The site on this Nudix hydrolase domain-containing protein mixes exposed hydrophobic side chains with acids and lysines, spread over helices, strands and loops. A nanobody has to cover the greasy parts without burying a charge that has no partner. Nothing here is measured: the structures and the effects on binding are computational predictions.

The target sequence is: MPKQIKKVQQLDKQDFDFELFYKNLEKVSGKDYILLDPDPKQLFKKIKKSCELIKAAGGLVKNVKGNYLFIFRNKKWDLPKGKVEKDEKMKEAALREVEEECGVKILTNDEKLCKTYHVYTLGSKLVLKKTNWYSMTVKGEPKLIPQKEEGITKASWLSKLELNQVLKNTYPSIVQVMEVGGLLEDNIVVKPALHAIKKI

The starting nanobody is: QLQLVESGGGLVQAGGSLRLSCTASGRTLVMGWFRQGPGKEREFVALIKVYTGETYYADSVKGRFTISRDNAKNTLYLQMNSLKSEDTAVYYCAATSPADEFPFILNYWGKGTRVTVSS

Predicted complex (target, then binder):
Amino acid sequence: MPKQIKKVQQLDKQDFDFELFYKNLEKVSGKDYILLDPDPKQLFKKIKKSCELIKAAGGLVKNVKGNYLFIFRNKKWDLPKGKVEKDEKMKEAALREVEEECGVKILTNDEKLCKTYHVYTLGSKLVLKKTNWYSMTVKGEPKLIPQKEEGITKASWLSKLELNQVLKNTYPSIVQVMEVGGLLEDNIVVKPALHAIKKI
Amino acid sequence: QLQLVESGGGLVQAGGSLRLSCTASGRTLVMGWFRQGPGKEREFVALIKVYTGETYYADSVKGRFTISRDNAKNTLYLQMNSLKSEDTAVYYCAATSPADEFPFILNYWGKGTRVTVSS
């Protein structure tokens, strides 16, 4: 059983101060929270207004073998992503960050898959990072060069059969991207036909 | 459009056991159980992160209730043991959807299933 302590808080809408709440979470570290509110979308809009917005973009990259590009950073599986630069469009930033972080050339930079959100403290400010995710392809199966100065210790092409290791050790936002991208539709562990026959 | 259907509620004597089920019509990332007792506000019971299997419980049910999921049937369970009169409530299944912009919000709720614990 996990050792994390889960807390449930019923919110008083008139008195809720998210910045104070969040900074107190950092002091207690290792705990997850569930916030109960009759209008959680409106609650989140209020939370957004208390944060400085940072825009990021990343990619879900598929190769010719149908394998997907994953990185290992901060002891967790993740997808390549980074901050959008001044005057840079979100889609262009996604392509640049994937190519820089993984040492690859992207063949197609296709549709936006979804958005994800992450809150953290930067100095004395509370930051909300909004990440746009794009579907991408590469030619063949290029070698990967993880950008170690960004803390990426591994970059890998993973088949759908290998995704359980990601699911055991990743962020909820990455699971959302995987689901929207169709990586989890057919959770096929192993079929005998895949190992029994190698005929041309 | 994600739909959740609970079942398994009923009348049970204190000290007894009951298993609730919730079938989801689509994919989910987080699922959980909430309950509302007579004259009380809705309260958290248990939560599971679907793809990691990580579970969370309210203090009032730890050690007595177990949340689990059957991925093949897309069905959430709540095994309730050592039931007490204070467990009497309507139990609601709740879930997130990966298609939502805010997948950390439990936007989808079942109609609930009634559990009555008699002494």
């Amino acid at each position: 059983m996990p050792k994390q302590i889960k807390k449930v808080q019923q919110l008083d809408k008139q008195d809720f101060d998210f910045e104070l709440f969040y900074k107190n979470l950092e002091k207690v570290s290792g705990k997850d929270y569930i916030l109960l509110d009759p209008d959680p979308k409106q609650l989140f809009k209020k939370i957004k207004k208390s944060c400085e917005l940072i825009k990021a973009a990343g990619g879900l990259v598929k190769n010719v073998k149908g394998n997907y590009l994953f990185i290992f950073r901060n002891k967790k599986w993740d997808l390549p992503k980074g901050k959008v630069e001044k005057d840079e469009k979100m889609k262009e930033a996604a392509l640049r960050e994937v190519e820089e972080e993984c040492g690859v050339k992207i063949l197609t930079n296709d549709e936006k898959l979804c958005k994800t959100y992450h809150v953290y403290t930067l100095g004395s400010k509370l930051v909300l990072k909004k990440t746009n995710w794009y579907s991408m392809t590469v030619k063949g199966e290029p070698k990967l060069i993880p950008q170690k100065e960004e803390g990426i210790t591994k970059a890998s092409w993973l088949s759908k059969l290998e995704l359980n290791q990601v699911l055991k050790n990743t962020y909820p936002s990455i699971v959302q991207v995987m689901e929207v991208g169709g990586l989890l539709e057919d959770n096929i562990v192993v079929k005998p036909a895949l190992h029994a026959i190698k005929k041309i | 459009q994600l739909q959740l259907v609970e079942s398994g509620g009923g009348l049970v004597q204190a000290g007894g056991s009951l298993r609730l089920s919730c079938t989801a019509s689509g994919r989910t990332l987080v699922m959980g159980w909430f309950r509302q007792g007579p004259g009380k506000e809705r309260e958290f019971v248990a939560l599971i992160k679907v793809y990691t299997g990580e579970t969370y419980y309210a203090d009032s049910v730890k050690g007595r209730f177990t949340i689990s999921r059957d991925n093949a049937k897309n069905t959430l369970y709540l095994q309730m043991n050592s039931l007490k009169s204070e467990d009497t409530a309507v139990y609601y299944c709740a879930a997130t959807s990966p298609a939502d912009e805010f997948p950390f919000i439990l936007n989808y709720w079942g109609k609930g299933t009634r559990v009555t614990v008699s002494s």

Numbering runs sequentially along each chain, with no antibody scheme. Every mutation is in the binder and is made in the incumbent, the best design so far.

We begin with T52D + D100Q. T52 has no settled partner, and D100 only grazes target Q176. As for predicted binding, it is essentially unaffected, and the starting design stays. Q100 finds nothing to hold, while D52 sits near another acid, target D32. The binder shifts, its E54 gaining a salt bridge to target K7 as its Y51 loses a hydrogen bond to target E179, so gains and losses may cancel.

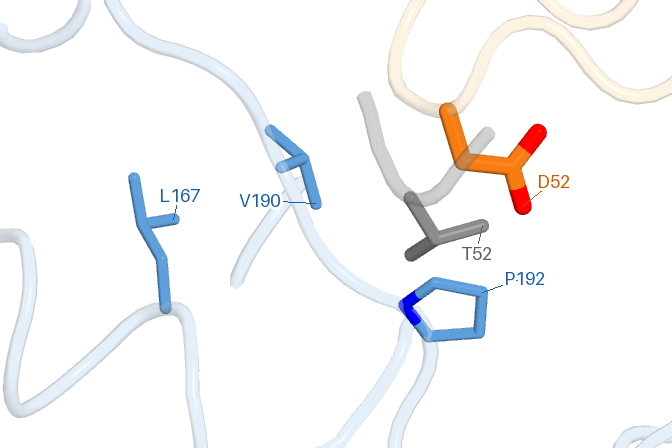
T52D, with the old side chain in gray, the new one in orange, and target L167, V190 and P192 in blue. Here and below, any dashes link polar atoms that lie close in one sampled model; the text follows the consensus of the predictions, so the two can differ.

In R27K + D100H + F104I, the original R27 forms a salt bridge with target E179 and hydrogen bonds to the backbone of L184 and E185. D100 brushes target Q176, and F104 rests against target F44 and Y117. The calculation suggests that this set hurts binding. No reliable pose emerges, so I can only infer that the guanidinium's hydrogen bonds or the aromatic ring's broad surface are missed.

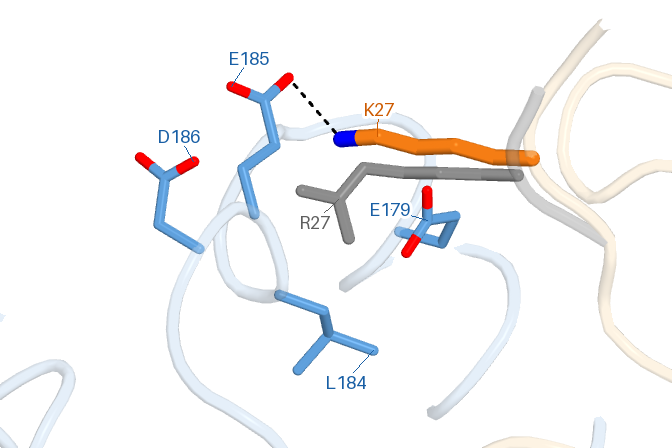
R27K beside target E179, L184, E185 and D186.

P98N + E101L replaces a proline lying against target E179 and a glutamate that pairs with target K115 and hydrogen bonds to Y117. Built into the incumbent, these mutations are predicted to loosen binding. The variant cannot be placed with confidence. Leucine cannot make the glutamate's polar interactions, a plausible cost, though losing proline may also relax the loop.

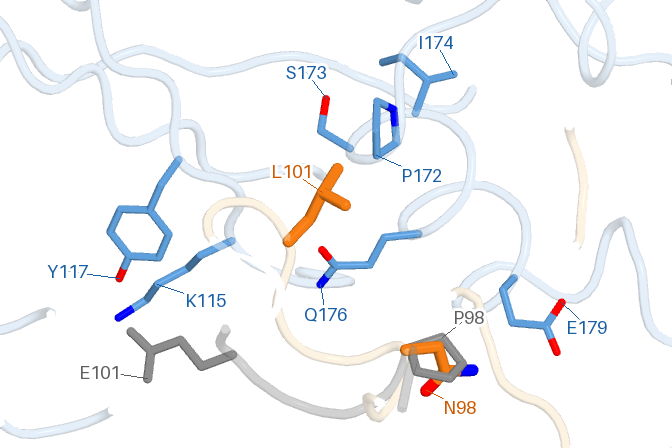
P98N + E101L laid onto the earlier design's pose, with target K115, Y117, Q176 and E179.

K49Y + E54M + T55W changes lightly engaged positions: K49 skims target D32, E54 holds a like charge near that acid, and T55 just reaches target M1 and P2. The modelled complex is about as tight as the incumbent's, which is kept. In a shifted pose, Y49 meets target P172, M54 target P2, and W55 target Q4. These added contacts do not explain the lack of gain.

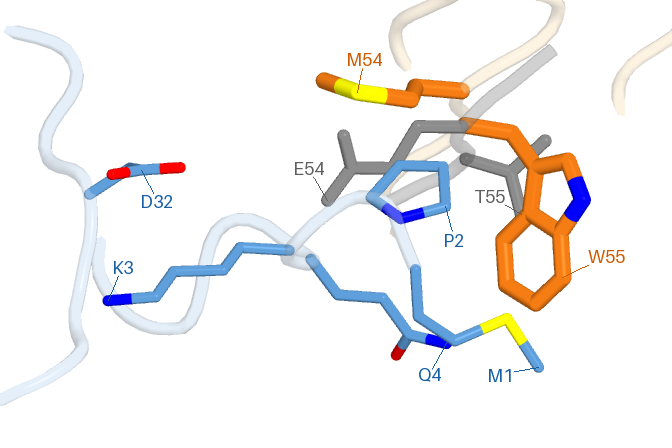
E54M + T55W with target M1, P2, K3, Q4 and D32.

Next is Y51T + I105F + N107R. Y51 lies on target V175, E179 and L184 and hydrogen bonds to that glutamate, I105 sits on target P40, and N107 grazes target K41. The computed result is weaker binding. There is no trustworthy pose to inspect, but threonine may be too small to replace the ring, and arginine could put a positive charge beside the lysine.

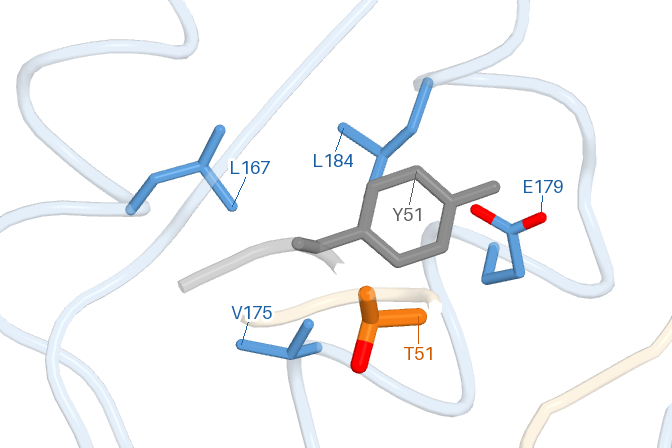
Y51T among target L167, V175, E179 and L184.

R27Y + Y51L + P103Q alters the arginine and tyrosine that both engage target E179, plus a proline resting on target Q176. At first look, the prediction is that binding suffers. Again the placement is uncertain. Removing both polar partners of E179 while also shrinking residue 51 could be responsible, but the mutations cannot be separated.

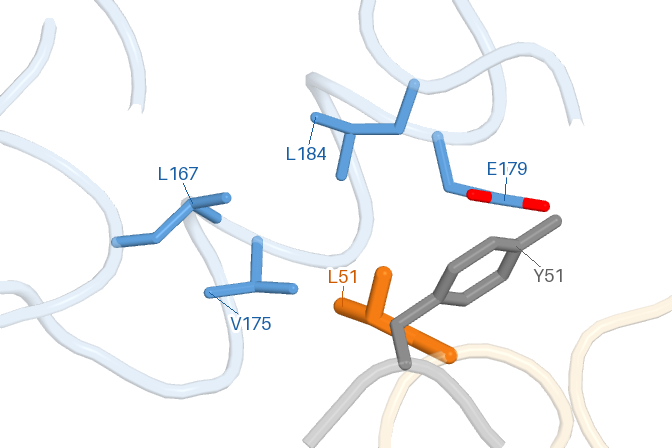
Y51L among target L167, V175, E179 and L184.

In L29F + V30T, the leucine touches target Q176 and the valine has no lasting contact. Where this pair is concerned, expected binding is about the same, so the starting design remains. The pose adjusts and F29 reaches target V175 as well as Q176, while T30 stays unengaged. A little more hydrophobic coverage here apparently buys little.

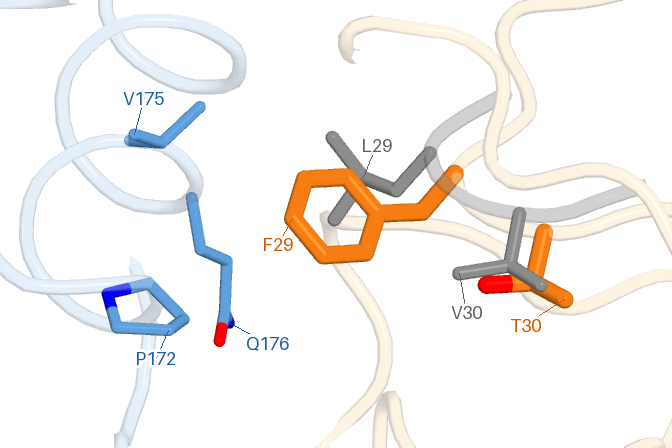
L29F + V30T near target P172, V175 and Q176.

R27Y + Y51W + E54I again replaces the arginine and tyrosine at target E179, now along with the glutamate near target D32. The modelling suggests that this combination helps binding, and it becomes the incumbent. The binder shifts, with Y27 against target E179, W51 on target L167 and V175, and I54 without a steady partner. R27Y also appeared in a weaker variant, so I suspect the large ring at 51 or relief of acid-to-acid repulsion at 54. However, the set containing E54M removed that charge with no net gain.

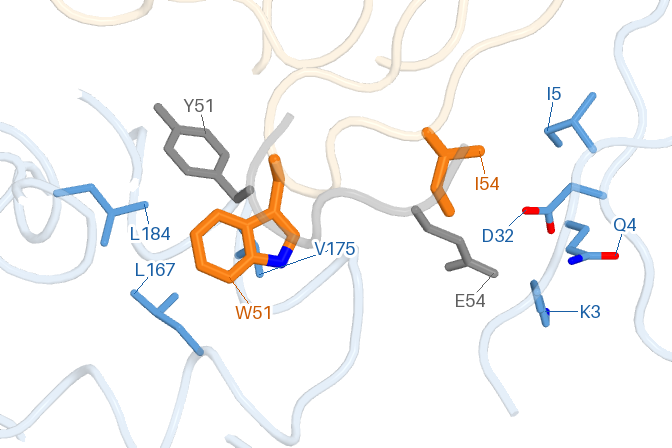
Y51W + E54I with target Q4, D32, L167, V175 and L184.

V30Y + F102L changes the unengaged valine and a phenylalanine lying against target F44 and Y117. Introduced into the incumbent, the pair tightens predicted binding and is carried forward. L102 keeps the same aromatic partners, Y30 only brushes target D32, and in the adjusted pose binder E101 regains a hydrogen bond to target Y117. The smaller leucine may let the loop settle better, although Y30 could contribute.

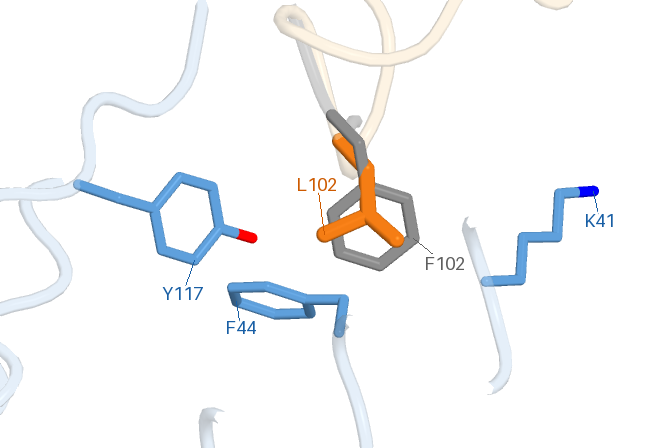
F102L beside target K41, F44 and Y117.

Now take Y27R + K49R + P103L. In the current pose Y27 scarcely reaches target E179 and E185, K49 has a salt bridge to target D32, and P103 contacts target Y117 and Q176. This complex is predicted to be tighter than the incumbent's, and all three mutations are kept. The binder moves so that R27 pairs with target E185 and hydrogen bonds to the backbone of E179 and V180. R49 pairs with target E179, and L103 covers target Q176 and V180. Giving each acid its own arginine, with hydrophobic packing alongside, is a likely explanation.

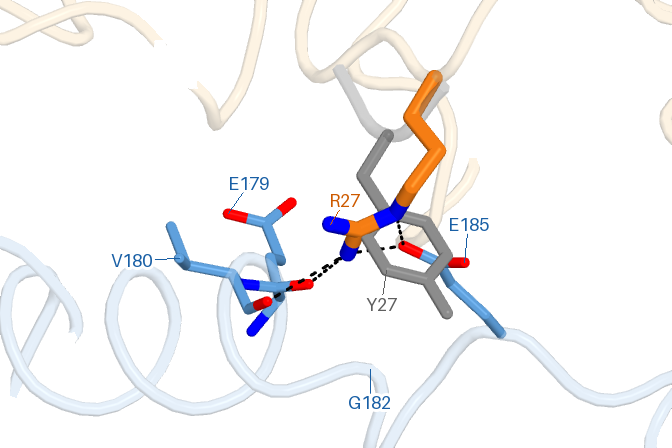
Y27R with target E179, V180, G182 and E185.

Y56M + I105A replaces a tyrosine that lies across target K6, V8 and D32, hydrogen bonding to the aspartate, and an isoleucine on target P40 and K41. Computed binding is far weaker. M56 loses the valine contact and the hydrogen bond, and A105 hardly reaches the proline. The incumbent's backbone hydrogen bonds from binder T55 to target Q4 and K6 also disappear, suggesting that the tyrosine helps hold this strand pairing.

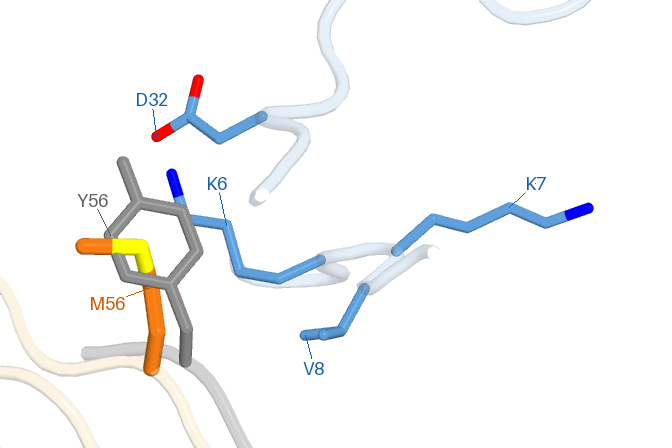
Y56M with target K6, K7, V8 and D32.

Y56V + N107D changes that same tyrosine and the asparagine at the edge of target K41. On a quick reading of the prediction, binding seems to suffer. D107 does form a salt bridge with the lysine, but V56 retains only target K6, the pose shifts, and the strand pairing goes again. The new ion pair probably cannot repay those losses.

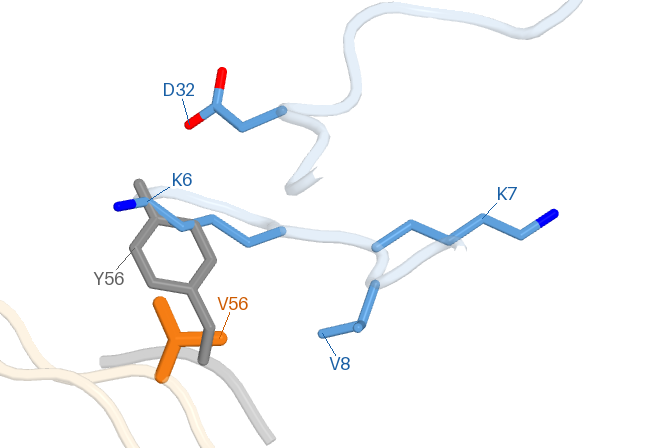
Y56V with target K6, K7, V8 and D32.

In W51Y + I54S + L102F, the tryptophan starts on target L184 and E185, the isoleucine on target K6, and the leucine on target F44 and Y117. For this set, predicted binding declines. Y51 contacts target E179, L184, E185 and I188 and hydrogen bonds to E185, F102 keeps the leucine's partners, and S54 merely grazes target Q4. The cost may lie in the accompanying shift, which undoes binder T55's strand pairing and R49's packing against target E179.

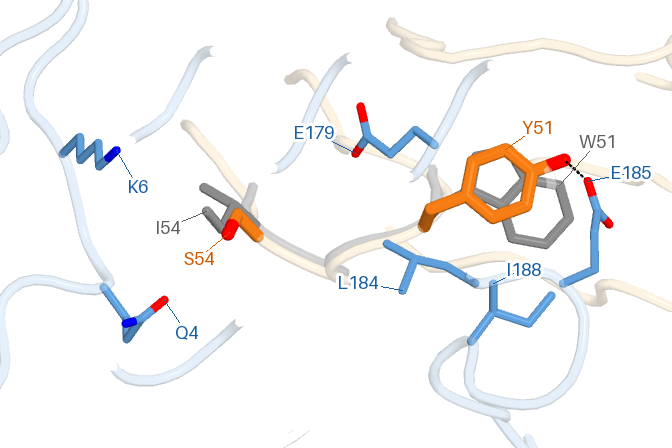
W51Y + I54S with target Q4, K6, E179, L184, E185 and I188.

T55N + L102H + I105P changes the threonine paired with target Q4 and K6, the leucine on target F44 and Y117, and the isoleucine on target P40 and K41. Placed in the incumbent, these mutations are expected to loosen binding greatly. In the altered pose N55 loses the pairing, H102 has no stable contact, and P105 keeps only target P40. Histidine is probably too polar for the aromatic patch, but several parts of the interface are disturbed at once.

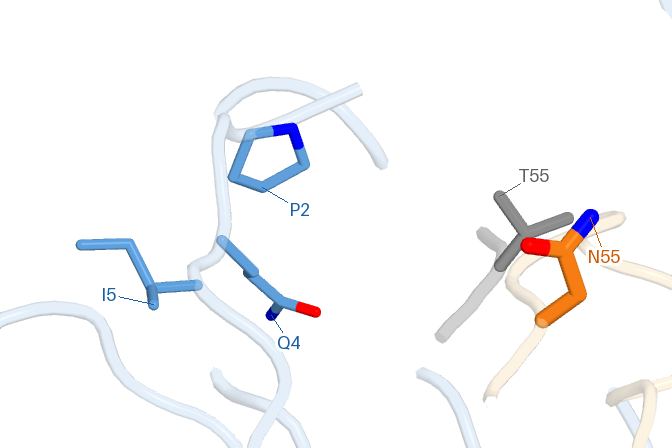
T55N beside target P2, Q4 and I5.

W51Y + I54N + L102F revisits the residues on target L184 and E185, on target K6, and on the aromatic patch. The modelled complex is less tight than the incumbent's. Y51 and F102 make the same contacts as they did alongside S54, N54 finds no steady partner, and the strand pairing and R49 packing are again lost. Neither polar residue at 54 works in this background, though the shared changes at 51 and 102 could equally be responsible.

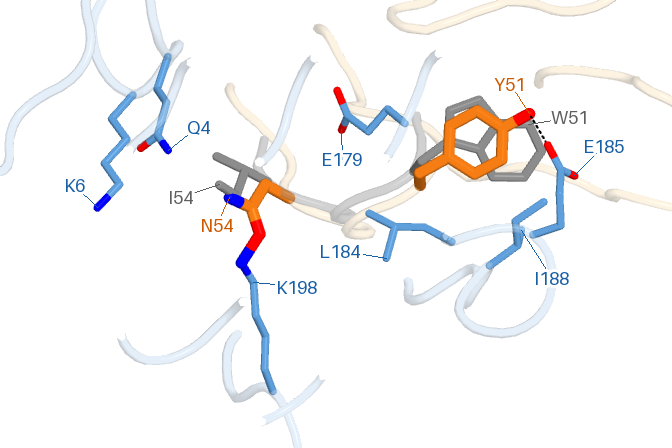
W51Y + I54N with target Q4, K6, E179, L184, E185 and I188.

The best design overall carries V30Y + K49R + Y51W + E54I + F102L + P103L, with R27 changed and then restored. It is predicted to bind far better than the start, with moderate confidence in the modelled interface.

Its sequence is: QLQLVESGGGLVQAGGSLRLSCTASGRTLYMGWFRQGPGKEREFVALIRVWTGITYYADSVKGRFTISRDNAKNTLYLQMNSLKSEDTAVYYCAATSPADELLFILNYWGKGTRVTVSS

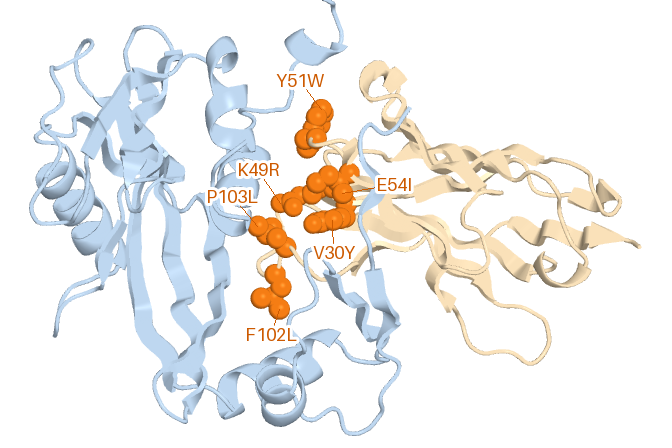
The whole final complex, with the target pale blue, the binder pale orange, and side chains that differ from the start as orange spheres.

The predictions favor a binder that serves three neighboring surfaces. At target E179 and E185, they favor arginines at binder 27 and 49, flanked by tryptophan at 51 against target L184 and leucine at 103 against target V180. Over target F44 and Y117, they favor leucine at binder 102 and phenylalanine at 104, with binder I105 covering target P40 and binder E101 paired with target K115. Along the target's N-terminal strand, they favor backbone pairing through binder T55, between a hydrophobic residue at 54 and a tyrosine at 56 that reaches target V8 and D32.

Because mutations always came in groups, each preference is an inference. On that footing, the predictions argue against stripping the ring from 51 or 56, making 102 polar, trimming 105, or accepting a new side-chain contact at the price of the strand pairing.